Interviewer: The target is a HEAT repeat-containing protein from Marinilabiliaceae, possibly just one domain of it. Its site is a helical surface mixing small and hydrophobic side chains with lysines and arginines.

Target sequence: MNGEVEYFYDMNEEELFQKIESCNSKQQALFLAGHIAKNKPLIELIFALMEDPKHKKAWKAAWVLDHIYQDNPNLINTYVNKMINLFMLSDNDSTRRILGKLLSFYDITEKVDGNFVNTCFDLLQHESVAVAVKVHAMQLLFNISQTYPELRAELKLIIEEQTNNNTIAFKARAKRLLRKL

The starting minibinder, of 68 residues: MSRRKRELAELMRAAVSGFERFAALSERFDDDLVLAVSARAEALKRAGRNPADMSDAEIEAILDEIER

Here is the predicted structure of the unmutated complex.
């Protein structure tokens, strides 16, 4: 009997958390992601871990989830609503960065509301928000504006306003999106 | 260096020396990698180790750390 498979089947939320928190390199995260990807209950457990108030700073869970997505996006497709909720509730820049990136690969227009749109605009404008989160918020707003063109004028103005005092990565994304607005 | 690694090295140098080239190259890589490379390039420049003046070997070592 293959002990590796049975070991992962029996893992509870706290055991998974400890395994994830022990990852200190991309190689370790990829290894763990590979085992979790073979076991749908463990994918469910990653989301339960991130939703648990005891673990709300567990950004490494989102990091492992990102590796699962990169290897096989189909395993993540059914969790878009959970990722939207976690993005909205997270106060951790790393978790928000990763979830914002993942959400940008999906058409979430019919799954979000005005609160989500307002949150993305707030993130884009708030001085203390990490630039990576701003870049993904900008992309999310751009994606939504393809269905709701009434957002394009406001988005254009805010991007143009925010570009002057931002990093080269922000400016590069802004340039690309402004060409298409 | 592979072609991919050479383009990534150019991205890092352009982050502090050439906006138009940086912007064009940034479209070829994962967003998180672009953000990490540019943040590192700016930090190195602030520390007096301008990536635009670094050798290929120095850049490659830094890129390996970023992708570790």
């Amino acid at each position: 009997m293959n002990g590796e498979v049975e070991y992962f089947y029996d893992m509870n939320e706290e055991e998974l958390f400890q395994k994830i928190e022990s990852c200190n390199s991309k190689q370790q995260a990829l290894f763990l992601a590979g085992h979790i990807a073979k076991n749908k209950p463990l994918i469910e457990l990653i989301f339960a871990l991130m939703e648990d108030p005891k673990h709300k700073k567990a950004w490494k869970a989102a990091w492992v989830l990102d590796h699962i997505y990169q290897d096989n996006p189909n395993l993540i497709n059914t969790y878009v609503n959970k990722m939207i909720n976690l993005f909205m509730l997270s106060d951790n820049d790393s978790t928000r960065r990763i979830l914002g990136k993942l959400l940008s690969f999906y058409d979430i227009t019919e799954k979000v509301d005005g609160n989500f749109v307002n949150t993305c605009f707030d993130l884009l404008q708030h001085e203390s928000v990490a630039v990576a989160v701003k870049v993904h918020a900008m992309q999310l707003l751009f994606n939504i504006s393809q269905t709701y063109p009434e957002l394009r004028a406001e988005l254009k103005l805010i991007i143009e306003e925010q570009t002057n005092n931002n990093t080269i990565a922000f400016k590069a994304r802004a340039k690309r999106l402004l060409r298409k607005l | 260096m592979s072609r991919r690694k050479r383009e990534l090295a150019e991205l890092m140098r352009a982050a502090v020396s050439g906006f138009e080239r940086f912007a064009a190259l940034s479209e070829r890589f994962d967003d998180d990698l672009v953000l990490a490379v540019s943040a590192r390039a700016e930090a190195l420049k602030r520390a007096g180790r301008n990536p635009a003046d670094m050798s290929d070997a120095e850049i490659e070592a830094i890129l390996d750390e970023i992708e570790r």

How do the two meet?

Designer: All structures and outcomes here are computed predictions, with nothing measured experimentally. On binder helix 2, F19, F22 and A23 together cover target I168, A169, K171, A172 and K175. Binder E20 pairs with target K175, and E27 reaches target R176 and R179. Binder D30, in a loop, and D31 and D32, on helix 3, form more salt bridges, while L35 rests on target A132 and A169.

Interviewer: Call the best design so far the template, with each step mutating that binder. What does E20W do?

Designer: It lowers predicted affinity. The tryptophan lies against target K175 but cannot replace the glutamate's salt bridge to it, and binder E27 loses its bridge to target R179. Charge pairing seems worth more here than bulk.

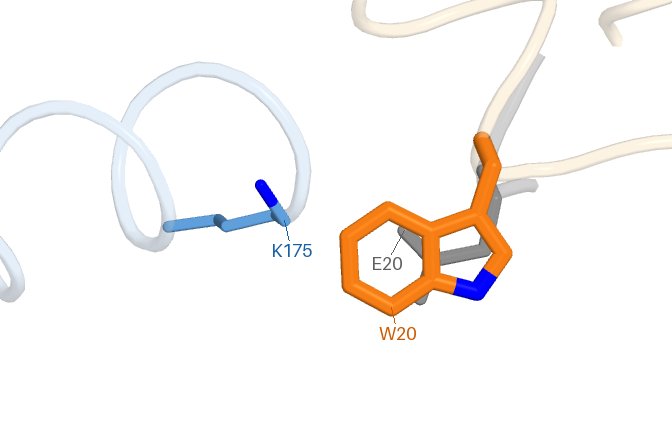
E20W beside target K175, with the old side chain gray, the new one orange and target residues blue. Here and below, any dashes link polar atoms that lie close in one sampled model; the description keeps to bonds found in a majority of the models.

Interviewer: What about D32Y?

Designer: The calculation disfavors it. The aspartate bridges target R97 and K101, despite the like charge of target D66 nearby. Tyrosine only packs against R97, so losing the bridges probably outweighs any relief from repulsion.

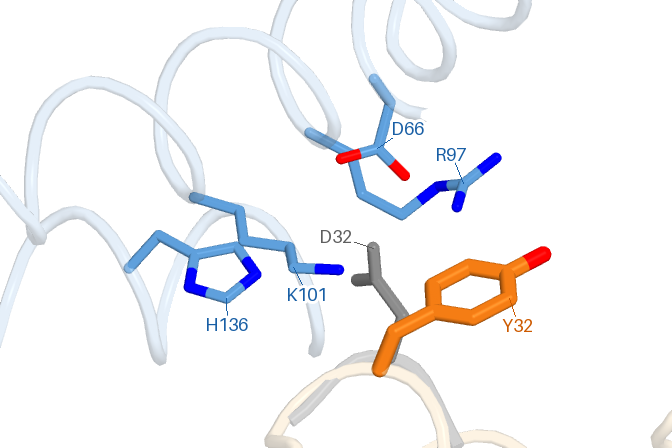
D32Y with target D66, R97, K101 and H136.

Interviewer: And E42A, farther along helix 3?

Designer: It underperforms the template in silico. The glutamate only grazes target T167 and I168, and alanine makes no lasting contact. Such faint contacts do little to explain the loss.

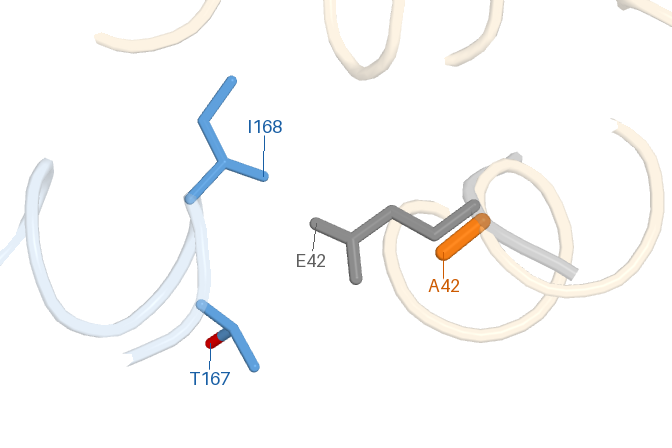
E42A near target T167 and I168.

Interviewer: How does E27D fare?

Designer: Predicted binding is reduced. Glutamate lies along target R176 and pairs with R179, whereas the shorter aspartate both packs and pairs with R176. The charge is the same, which suggests that reach matters.

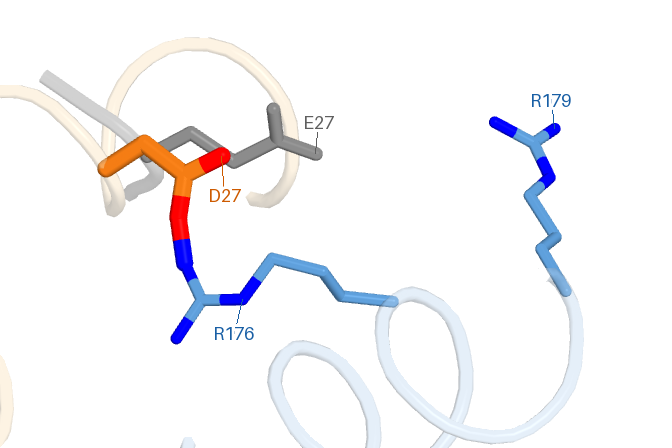
E27D with target R176 and R179.

Interviewer: Suppose E27M and E42D come together?

Designer: Predicted affinity is far lower, and the binder sits differently. M27 leaves target R176 and R179 for D93, S94, R97, A130 and A132, making a backbone-to-backbone hydrogen bond with A132. Binder D42 now pairs with target K26 and hydrogen-bonds to Q27. These contacts belong to another arrangement, and neither mutation can be blamed alone.

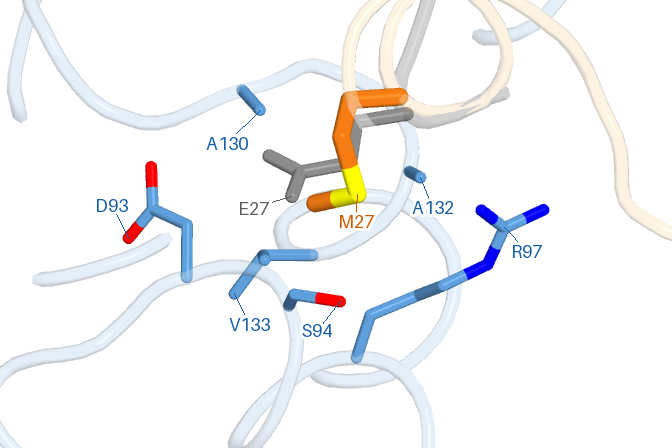
E27M, with the old binder laid onto the new pose, near target D93, S94, R97, A130 and A132.

Interviewer: What happens with S26M, on helix 2?

Designer: It is strongly disfavored by the calculation. The serine just brushes target A172, and with methionine the binder cannot be placed reliably. There may be too little room for a long side chain.

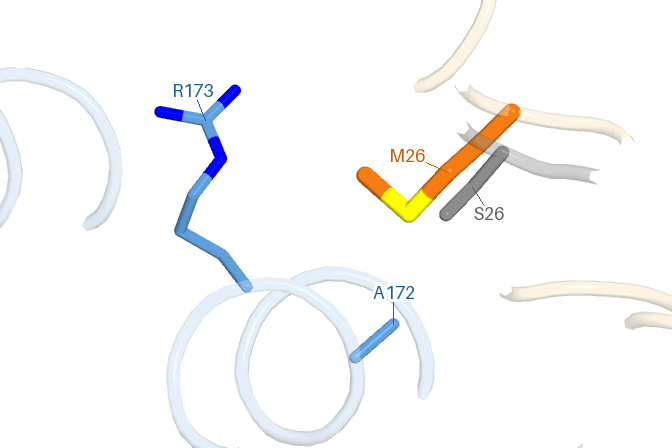
S26M with target A172 and R173.

Interviewer: And F19Y with E67L?

Designer: The pair is expected to reduce affinity greatly. Y19 keeps the phenylalanine's contacts with target I168, K171 and K175 and hydrogen-bonds to the K171 backbone, but loses A172. Binder E27 also loses its bridge to target R179. Position 67, on helix 4, skims target K26 either way. The hydroxyl may unseat the ring, though this step doesn't separate the mutations.

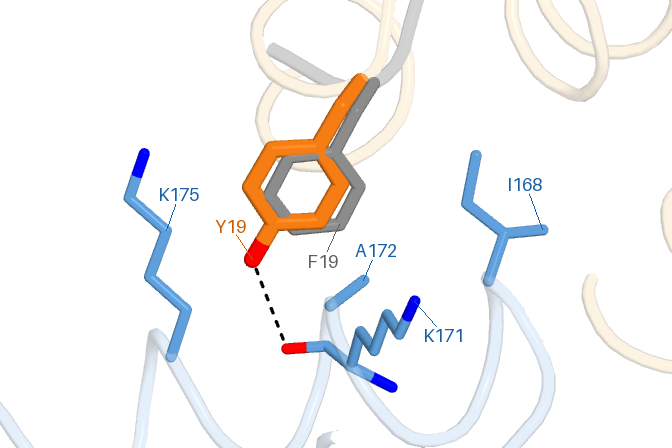
F19Y among target I168, K171, A172 and K175.

Interviewer: What comes of S38E with E42D?

Designer: Predicted binding falls sharply. In the template, these helix 3 residues lightly touch the target, S38 at I168 and A169 and E42 at T167 and I168. The variant has no dependable placement. A larger, charged residue at 38 may fit that nonpolar patch poorly, but E42D could contribute.

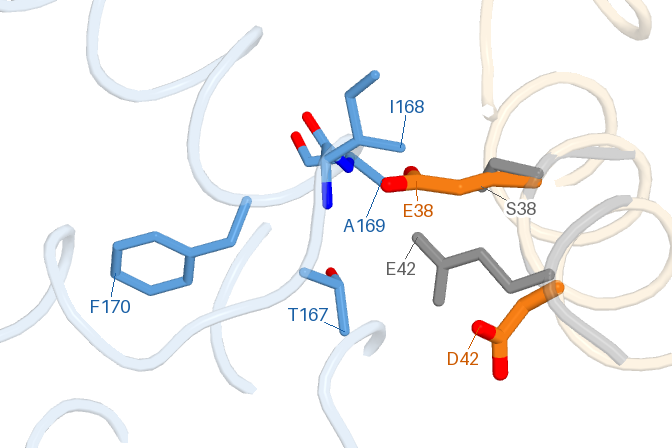
S38E and E42D, laid onto the earlier design's pose, with target T167, I168, A169 and F170.

Interviewer: How about D32Y combined with E42N?

Designer: It underperforms by a wide margin in silico. No trustworthy pose emerges, so new contacts can't be read. Tyrosine cannot form the bridges to target R97 and K101, and since D32Y alone costs less, changing binder E42 appears to add to the damage.

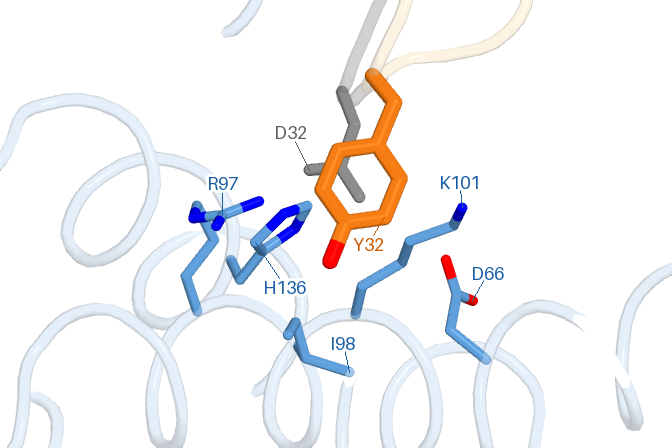
D32Y with target D66, R97, I98, K101 and H136.

Interviewer: What does E27G give?

Designer: Lower predicted affinity. Glycine hardly reaches target R176 and has no side chain to pair with R179. Its flexibility may also loosen binder helix 2.

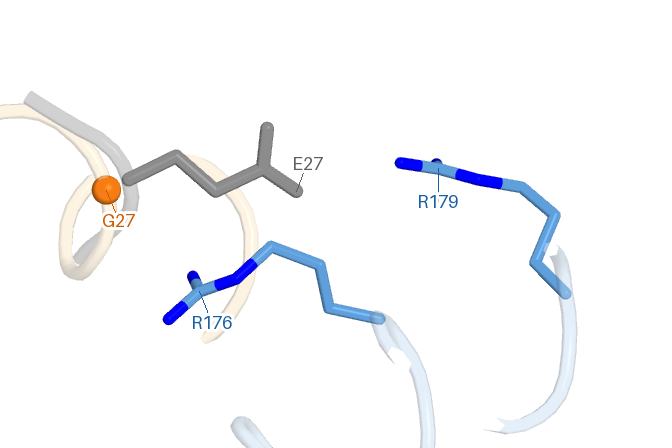
E27G beside target R176 and R179.

Interviewer: And A23V?

Designer: The calculation favors the template over it. Valine keeps the alanine's contact with target A172 and adds K175. Elsewhere, binder D32 gains packing against target R97, and binder E42 against target I168. The contacts don't explain the loss, and show that touching more need not help.

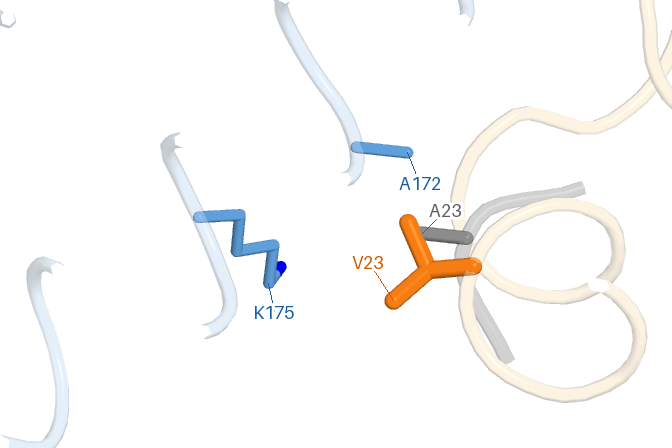
A23V with target A172 and K175.

Interviewer: What is the effect of S38H?

Designer: Predicted binding is much reduced. The serine sits at the fringe of target I168 and A169, while the histidine lies against target W59 in a different pose. As with glutamate here, a larger side chain may not fit the original arrangement.

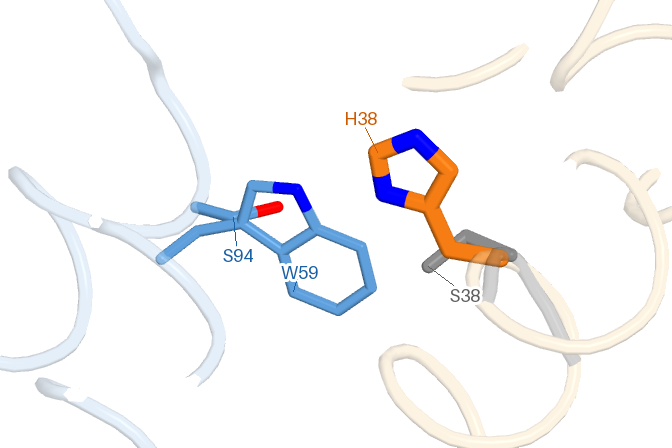
S38H, with the old binder laid onto the new pose, near target W59 and S94.

Interviewer: How does E42L compare?

Designer: It is expected to reduce affinity. Leucine might seem a good partner for target I168, yet it holds no stable contact, losing even the glutamate's light touch on T167 and I168. As with alanine, the cause is unclear. The starting design is still the template.

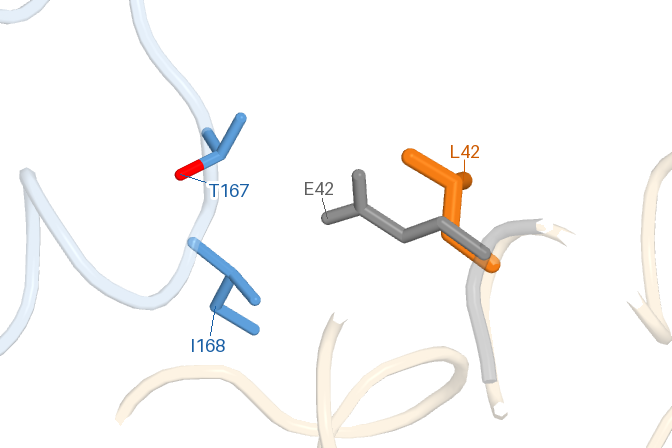
E42L near target T167 and I168.

Interviewer: What about G18D together with E67L?

Designer: This pair outperforms the template in silico, and both mutations carry forward. Position 18, in a loop, has no persistent target contact before or after, and 67 still only skims target K26. Binder D32 gains packing against target R97, and binder E42 against target I168, but A23V shows the same gains, so they are a weak explanation. Replacing glycine might steady the loop before F19, though neither mutation is isolated here.

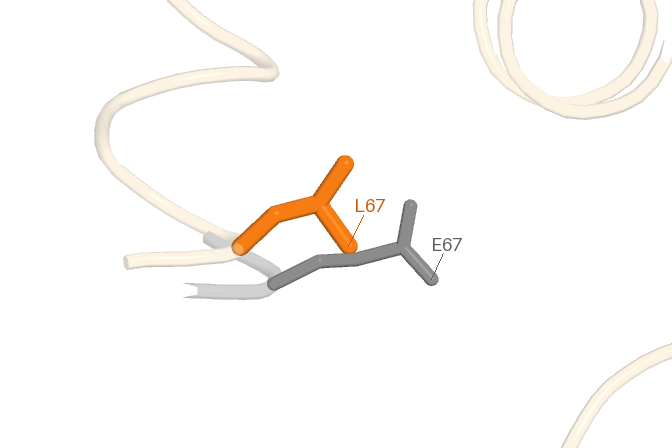
E67L, with no target residue close enough to be drawn.

Interviewer: On that template, what does E27H do?

Designer: Predicted affinity drops. Histidine keeps the glutamate's packing against target R176 and adds a hydrogen bond to it, while binder D32 loses its packing against target R97. The hydrogen bond probably doesn't make up for removing a negative charge beside arginines.

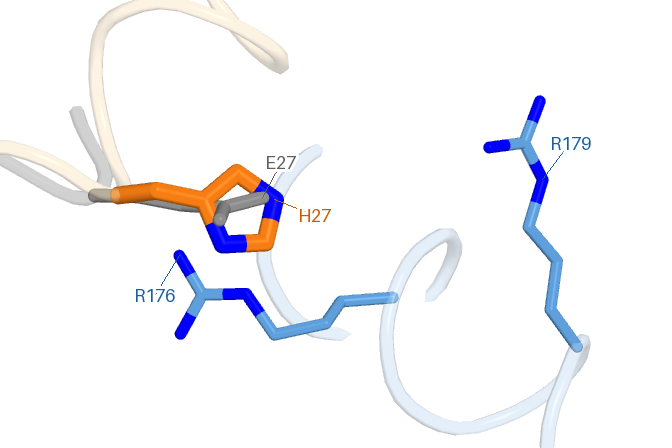
E27H with target R176 and R179.

Interviewer: And S38A?

Designer: It is disfavored by the calculation. Alanine brushes target I168 and A169 just as serine does, so the contacts offer no reason. Size alone cannot account for this position, and the serine hydroxyl may matter too.

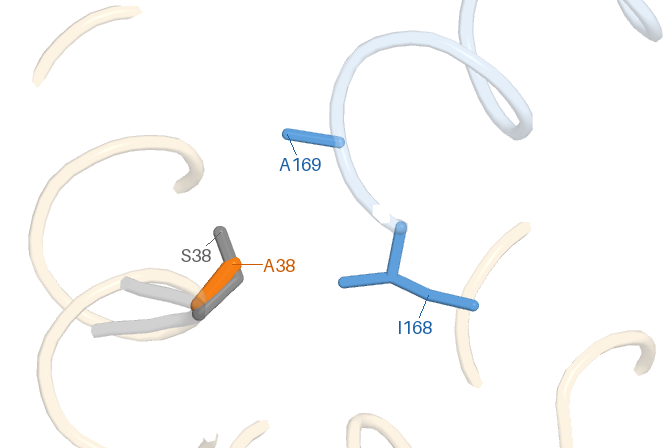
S38A beside target I168 and A169.

Interviewer: What follows from L67A?

Designer: Predicted binding is essentially unchanged, and the template keeps leucine. Both residues only graze target K26, although binder D32 loses its packing against target R97. The leucine side chain seems dispensable, which hints that G18D matters more in the earlier pair without proving it.

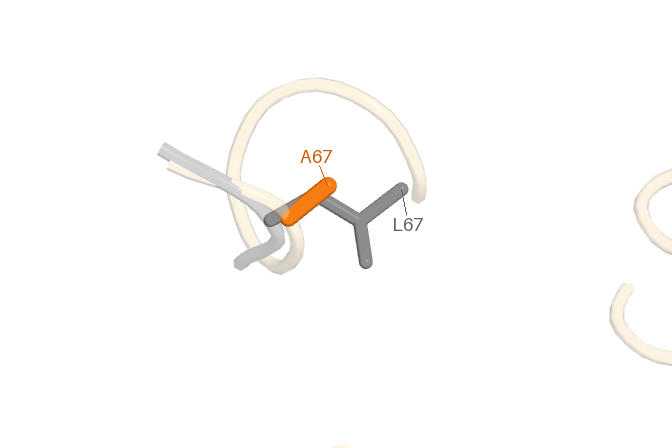
L67A, with no target residue near enough to be drawn.

Interviewer: How does D31F fare?

Designer: It is expected to enhance affinity, and it joins the template. The aspartate lies against target H136 and pairs with R173. Phenylalanine gives up that bridge, keeps H136 and adds target A132, V135 and A169. Binder L35 loses its packing against A132 and A169, and binder D32 its packing against target K101, though that salt bridge survives. The ring apparently covers this largely nonpolar patch well enough to repay those losses.

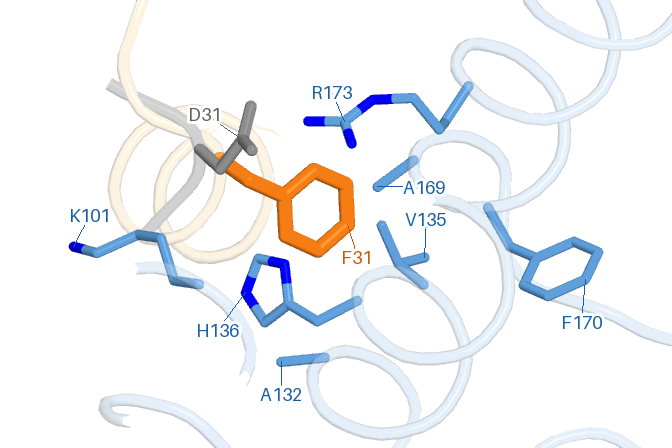
D31F among target A132, V135, H136, A169 and R173.

Interviewer: Which design is best overall?

Designer: The one carrying G18D, D31F and E67L. It far outperforms the start in silico, and its interface is predicted with confidence.

Its sequence: MSRRKRELAELMRAAVSDFERFAALSERFDFDLVLAVSARAEALKRAGRNPADMSDAEIEAILDEILR

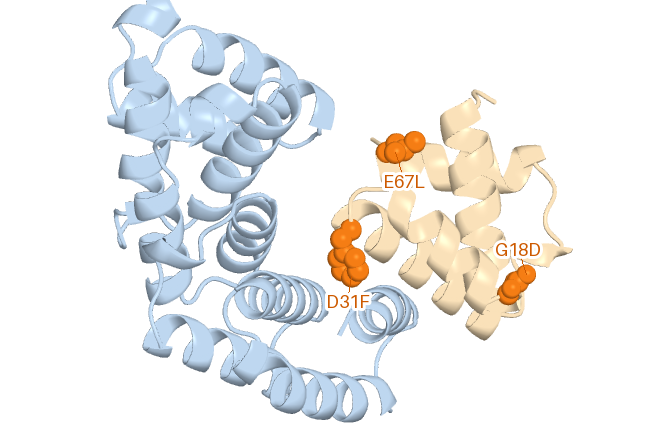
The whole final complex, target pale blue and binder pale orange, with the side chains changed by G18D, D31F and E67L as orange spheres.

Interviewer: So what does this target want from a binder?

Designer: The predictions favor a hydrophobic center bordered by acids. Binder F19, F22 and a small A23 cover the target helix around I168 and A172, while an aromatic ring at 31 covers target A132, V135, H136 and A169. Around them, binder E20 pairs with target K175, E27 lies along target R176, D30 pairs with target K101, and D32 with both R97 and K101. Of the acids replaced at that border, only D31 gives way profitably, apparently because a nonpolar patch is within reach.

The predictions also favor keeping binder S26, S38 and E42, light as their contacts are, and G18D with E67L, although alanine serves about as well at 67. They disfavor trading the acids at 20 and 32 for aromatics, shortening or neutralizing E27, enlarging A23, and possibly adding a hydroxyl to F19. Bulky residues at 26 and 38 are especially worth avoiding, since the modelled binder then shifts or finds no reliable seat.